The starting design is a 64-residue minibinder modelled against a GCN5 family acetyltransferase from an unclassified Marinomonas.

Target sequence: MKEVKEGKAFLESKRLKLRQWQESDLVAFAKLNSDPKVMKFFPNPLGREQSDKLAERLKANISENAYGLWALELLESNTFIGFVGLNKVEVGTGIPDAPMVEIGWRLDASHWGKGYAPEAAKLALDYAFRELKLDEVYSFTSLLNEPSQRVMQKIGMQNTNQDFDHGMLEEGHRLRRHCLYRISSDDWLLTK

Starting binder: MLSKAEIEVATDAQLDSETDMAMRMGGYPDRPVEGLPPEDRRNALRWQRRYRHLEAVVRARRAR

The predicted pose of the binder on its target:
């Protein structure tokens, strides 16, 4: 397993790097987590304390597992712009086909529309299939979250047609119904 | 979602996964609920109770 070091690139593209979280990320992360545009498809924006605790959790997961939801940095300006990465989903969560590994992302709104999410997600998928040797990767989001579904499609994932109700949300909640997308290692490696 | 009974016998990995999902959705226990829309407030309170249960089980296991 690769050891993740603070401030060093873990995965890198022409414009982006996925790396371990660092203290300097916290202000920018809190800003994006409080932005209603970014959090539109989550129950609520986060406060600063909640955002810092989330970053601490994501940092610890990367240290423990050698993968996770990495801090996403724009190389040109050394700017933290959000997170992209992989997360283990266990049996009992109510997500179809668990246990599995999901891919997810959350980017600051001022950096949308530049292809950063698909570019970063492709790095994470390549790592999942080449380094972690996973057979498949999933992603799920609210049916209302069309922008994230477009990213799932751009990176080669296909809708499984296994729509489900997210157990964190009560019956009748506007975001409760979710879709599930998937990509296999065969599809990723043989067609890329 | 693990039931109340399932939480008591869940693996550490299952408890971690439930916790990760809750935190990303904004459901962790110290979250202020004032000012939230009604459905989000009900959901947040539900998750605060659940998170306290998860944490209590983890704490009890560490004490052994």
């Amino acid at each position: 397993m690769k050891e993740v070091k603070e401030g060093k690139a873990f995965l890198e593209s022409k414009r982006l790097k996925l790396r371990q979280w660092q203290e300097s990320d916290l202000v920018a992360f809190a800003k994006l987590n409080s932005d209603p545009k970014v959090m539109k498809f989550f129950p609520n924006p986060l406060g600063r304390e909640q955002s810092d605790k989330l970053a601490e959790r994501l940092k610890a997961n990367i240290s423990e597992n050698a993968y996770g939801l990495w801090a996403l940095e724009l190389l040109e300006s050394n700017t933290f712009i959000g997170f992209v990465g992989l997360n283990k989903v266990e049996v009992g969560t109510g997500i179809p086909d668990a246990p599995m590994v999901e891919i997810g992302w959350r980017l600051d709104a001022s950096h949308w529309g530049k292809g950063y999410a698909p570019e970063a997600a492709k790095l994470a998928l390549d790592y999942a299939f080449r380094e972690l040797k996973l057979d498949e990767v999933y992603s799920f989001t609210s049916l209302l979250n069309e922008p994230s579904q477009r990213v799932m499609q751009k990176i080669g994932m296909q809708n499984t047609n296994q729509d489900f109700d997210h157990g964190m949300l009560e019956e009748g909640h506007r975001l409760r119904r979710h879709c599930l997308y998937r990509i296999s290692s065969d599809d990723w490696l043989l067609t890329k | 979602m693990l039931s109340k009974a399932e939480i008591e016998v869940a693996t550490d990995a299952q408890l971690d996964s439930e916790t990760d999902m809750a935190m990303r959705m904004g459901g962790y226990p110290d979250r202020p609920v004032e000012g939230l829309p009604p459905e989000d407030r009900r959901n947040a309170l539900r998750w605060q109770r659940r998170y306290r249960h998860l944490e209590a089980v983890v704490r009890a296991r560490r004490a052994r």

The binder's second helix lies across the site, with D16 and D20 forming salt bridges to target R57, and R24 to target E102. Its N-terminus and third helix flank the target loop around M168, while the linker between these helices passes target N44 and Q50. All structures and binding outcomes here are computed, and none has been measured.

Each candidate is made from, and compared with, the reference: the best design so far. Substitutions always refer to the binder.

## Candidate 1

Problem: What does Y28→V do in the linker?

Solution: Y28→V is predicted to be tolerated, and the reference stays. Tyrosine hydrogen-bonds to the backbone of target Q50 and rests against Q50 and K53, whereas valine only grazes Q50. Those contacts appear dispensable.

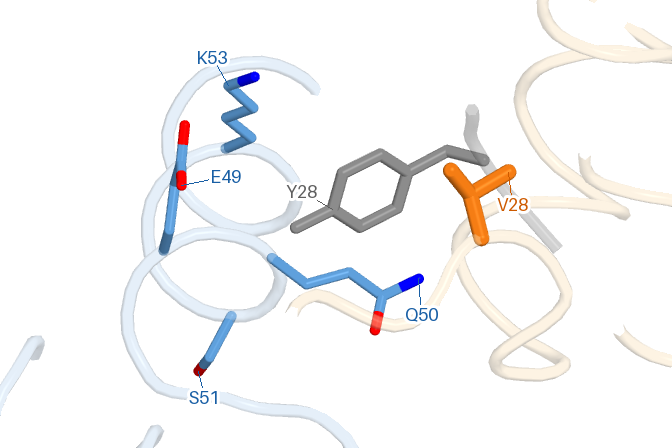
Y28→V near target Q50 and K53, with the old side chain gray, the new one orange and target residues blue. These views use one predicted model apiece and draw its polar contacts as dashes; the text goes by what most predictions agree on, which may be fewer bonds.

## Candidate 2

Problem: How does E18→F + N43→H fare?

Solution: With E18→F + N43→H, predicted binding is stronger, and both carry forward. F18 keeps glutamate's contact with target T93 and adds G92, plausibly because a flat ring suits an exposed loop backbone. H43 gives up asparagine's bond to the target M168 backbone, but hydrogen-bonds to E170 and reaches H173. The binder's N-terminus also rearranges, and neither substitution can be credited alone.

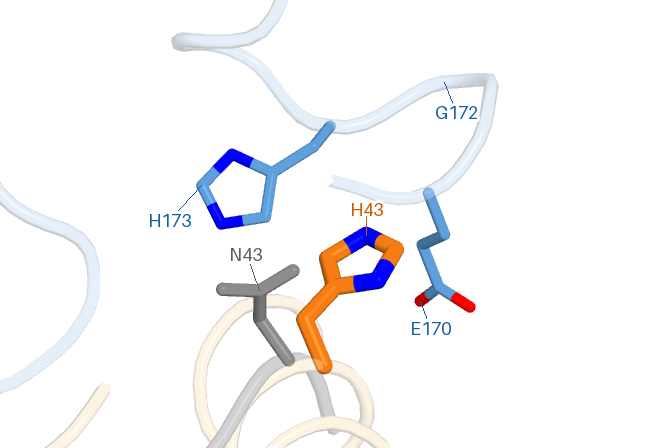
N43→H beside target E170, G172 and H173, with the old binder laid onto the new pose.

## Candidate 3

Problem: What follows from A13→P in the second helix?

Solution: A13→P ranks about level, leaving the reference in place. Proline sits against target E90 as alanine does. It can disrupt helices, but seems to be accommodated here.

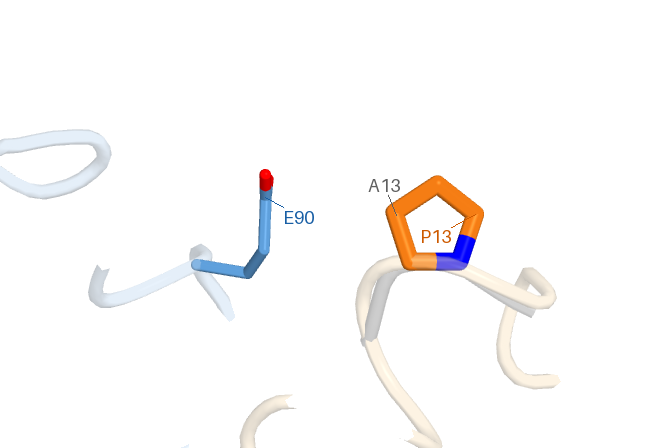
A13→P beside target E90.

## Candidate 4

Problem: What is the effect of D40→E + R46→Q in the third helix?

Solution: D40→E + R46→Q leaves predicted binding about unchanged and is not kept. The longer E40 loses the salt bridge to target R174, and neutral Q46 replaces the one to target E170 with a hydrogen bond. Either these bridges matter little, or new contacts, including binder R31 with target N44, compensate.

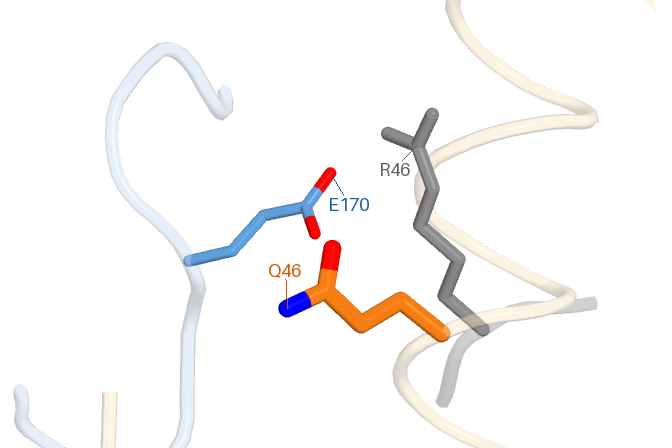
R46→Q beside target E170.

## Candidate 5

Problem: How does M1→H + M21→V compare?

Solution: M1→H + M21→V is predicted to be severely damaging and is dropped. H1 retains target E170 but loses L169. M21 reaches target V89, T93, I95 and M168, of which the shorter valine keeps only M168. Lost hydrophobic packing is a likely cause, though the two effects cannot be separated.

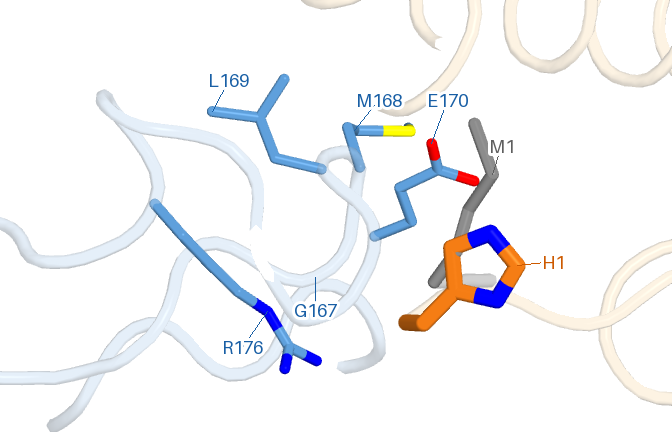
M1→H near target M168, L169 and E170.

## Candidate 6

Problem: What happens with R31→G in the linker?

Solution: R31→G makes the modelled interaction stronger and joins the reference. Arginine merely brushes target G47 and Q50, so little is sacrificed. Binder P32 now meets target G47, and binder L36 meets P45, suggesting that glycine's flexibility lets the linker settle closer.

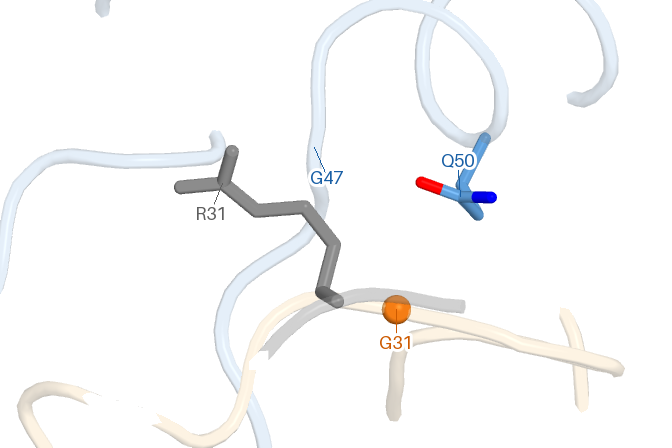
R31→G near target G47 and Q50.

## Candidate 7

Problem: What does adding a hydroxyl through F18→Y do?

Solution: F18→Y gives much weaker predicted binding, so phenylalanine stays. The ring keeps target T93 but exchanges G92 for M168, and the hydroxyl gains no hydrogen bond to the target. Binder M1 and L2 lose backbone bonds to target L169 and G167, so tyrosine may unsettle the N-terminus.

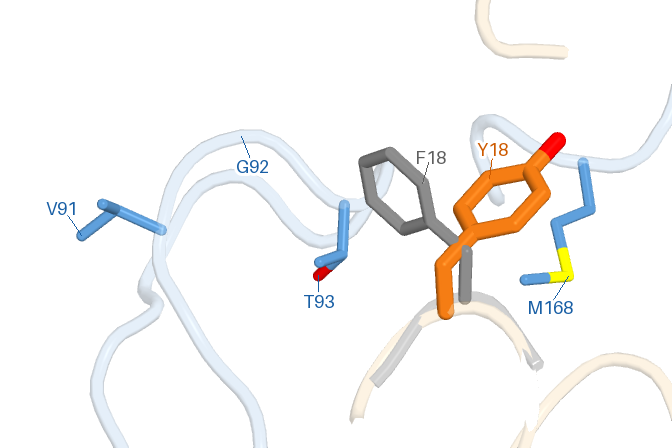
F18→Y near target G92, T93 and M168.

## Candidate 8

Problem: How does A13→T fare?

Solution: A13→T is predicted to be neutral and is not adopted. Threonine touches target E90 just as alanine does, without using its hydroxyl to bond to it.

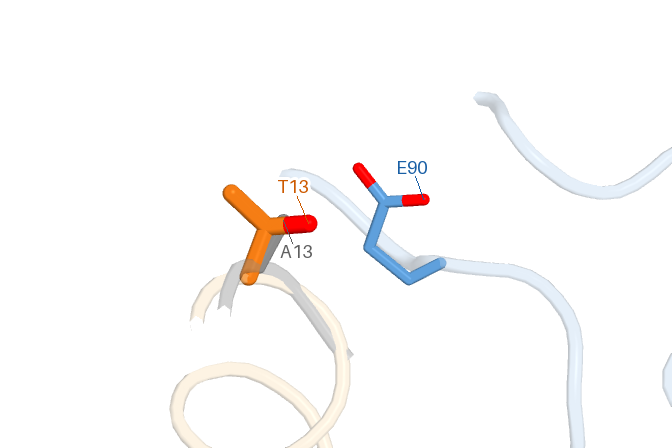
A13→T beside target E90.

## Candidate 9

Problem: What does S17→R do opposite target E90?

Solution: S17→R is expected to hurt badly and is discarded. Serine hydrogen-bonds to the backbone of target E90, whereas arginine finds no lasting contact, despite its complementary charge. Binder A13 also loses E90, and Q14 its bond to target V91. The spot probably needs a small side chain.

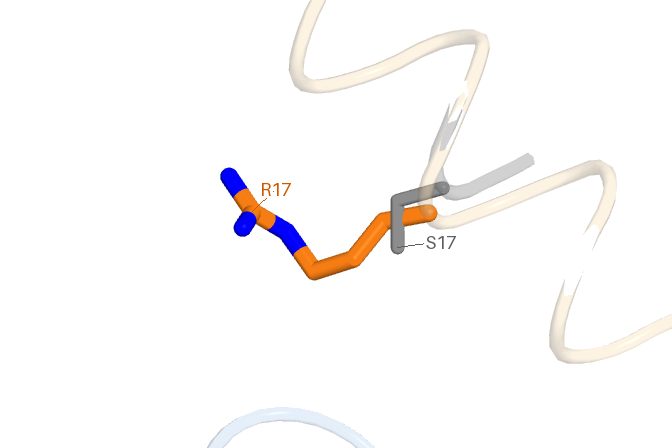
S17→R, with the old binder laid onto the new pose and no target residue near enough to draw.

## Candidate 10

Problem: What comes of Q14→Y?

Solution: Q14→Y ranks far lower, so glutamine remains. Its backbone-directed hydrogen bond moves from target V91 to G92, and the ring lies against G92 and T93. Binder M1 loses its bonds to target G167 and L169, suggesting that the added bulk displaces the N-terminus.

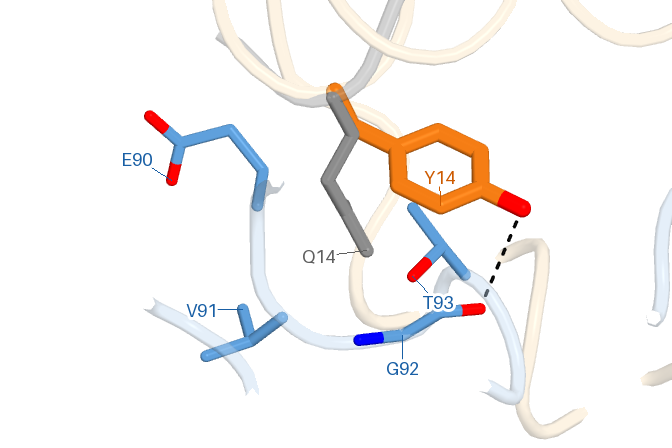
Q14→Y beside target V91, G92 and T93.

## Candidate 11

Problem: How does M23→Q + M25→H affect the interface?

Solution: Under M23→Q + M25→H, the modelled interaction gets much weaker, and both methionines stay. M23 lies against target K53, L54 and R57, which glutamine only skims. M25 contacts target P43, H166, M168 and L169 and shares a backbone bond with N44, while histidine meets only F42. Polar replacements seem ill suited to these largely nonpolar contacts, though their individual costs are unknown.

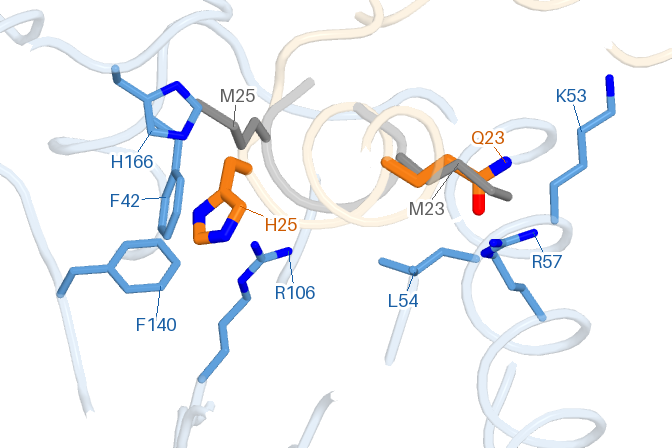
M23→Q + M25→H near target F42, K53, L54, R57 and H166.

## Candidate 12

Problem: What does W47→M do in the third helix?

Solution: W47→M is predicted to be advantageous and enters the reference. Methionine keeps target P43 and L169, releases M168, and adds E170 and H173. Binder M1 and F18 now touch M168, although M1 loses backbone bonds. A flexible chain may fit this loop better than a rigid indole.

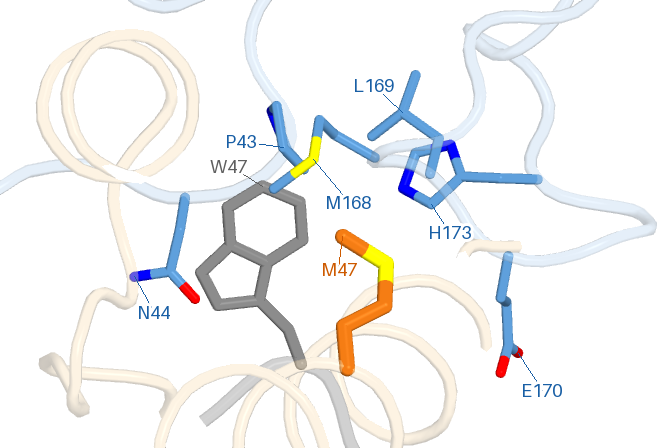
W47→M among target P43, M168, L169, E170 and H173.

## Candidate 13

Problem: What does a positive charge from A13→K do?

Solution: A13→K makes no clear difference to predicted binding, so alanine stays. Lysine touches target E90 without forming a salt bridge. As with proline and threonine, the contact is unchanged, suggesting a permissive position.

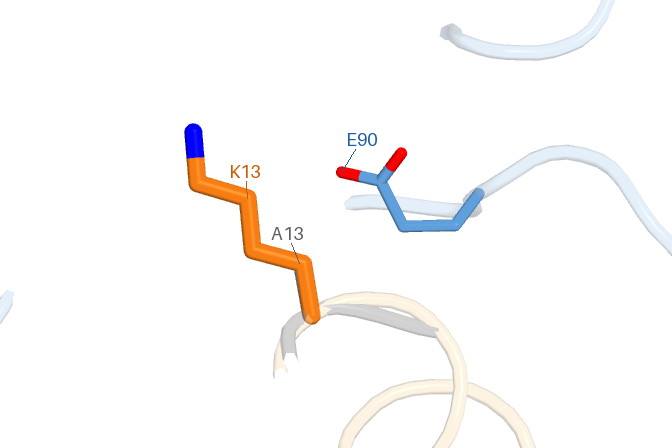
A13→K beside target E90.

## Candidate 14

Problem: How does L2→G compare?

Solution: With L2→G, predicted binding is weaker, and leucine is retained. L2 rests on target M168 and shares a backbone hydrogen bond with G167. Glycine holds neither, and binder M1 loses target L169 and E170. The leucine side chain probably anchors the terminus.

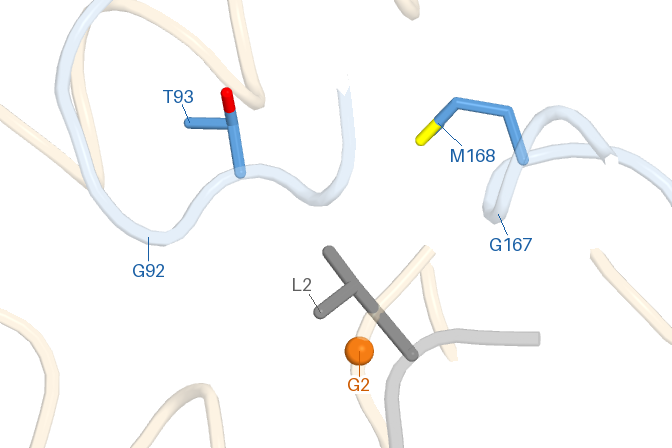
L2→G near target G167 and M168.

## Candidate 15

Problem: What happens when S17→R + Q48→I are combined?

Solution: S17→R + Q48→I ranks much lower and is set aside. The binder shifts, and R17 touches target E90 but again lacks serine's hydrogen bond. Nonpolar I48 cannot replace glutamine's bond to target N44. Since S17→R alone is predicted to be very damaging, the cost of Q48→I remains uncertain.

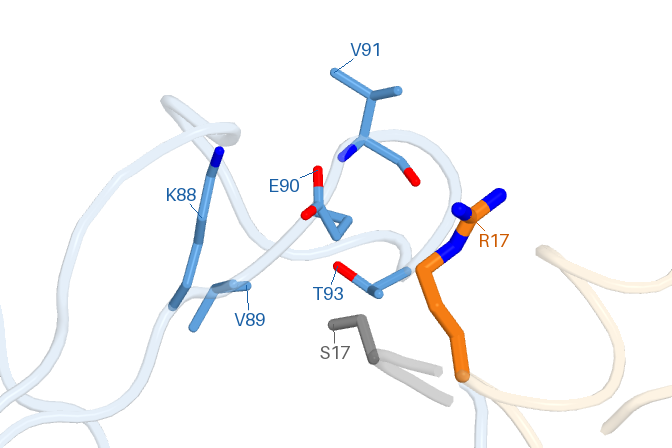
S17→R near target V89, E90 and V91.

## Candidate 16

Problem: What is the effect of P32→Q + Y51→E?

Solution: P32→Q + Y51→E is expected to hurt greatly, and the reference stands. P32 sits against target L46 and G47, with its backbone bonded to N44. Y51 lies on target M168 and bonds to its backbone. Neither replacement keeps a stable contact, so lost linker rigidity, lost aromatic packing or both may be responsible.

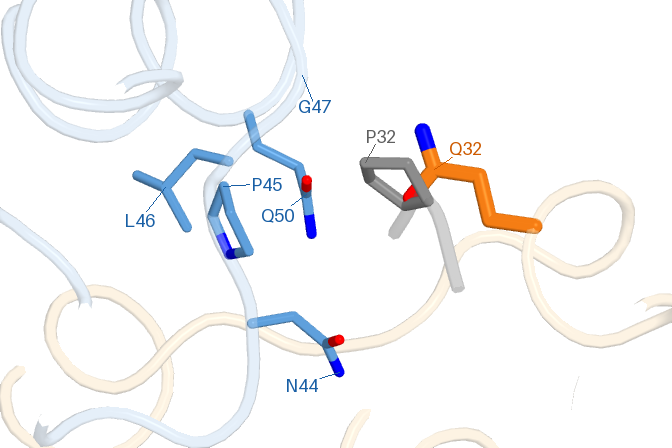
P32→Q near target N44, L46 and G47.

## What the target wants

The best design is candidate 12, carrying E18→F + R31→G + N43→H + W47→M, and its predicted binding is much stronger than the start's.

Final binder: MLSKAEIEVATDAQLDSFTDMAMRMGGYPDGPVEGLPPEDRRHALRMQRRYRHLEAVVRARRAR

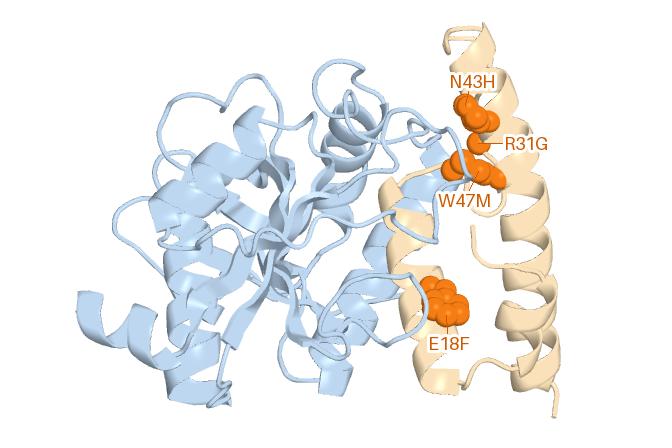
The final complex, with the target pale blue, the binder pale orange and side chains differing from the start as orange spheres.

The predictions favor nonpolar binder side chains around target M168 and L169: leucine at 2, phenylalanine at 18 and flexible methionine at 47. They also favor keeping M1, M21, M23, M25, P32 and Y51, and support H43 beside target E170, although these were tested only in pairs.

Along the backbone of target E90 and V91, they favor the hydrogen bonds of binder S17 and Q14, and in the linker, glycine at 31. Binder D16, D20 and R24 supply salt bridges to target R57 and E102, but their importance is untested. Binder positions 13 and 28 accept the alternatives tried.

The predictions advise against arginine at binder position 17, tyrosine at 14 or 18, glycine at 2, and shortening the second helix's methionines or making them polar.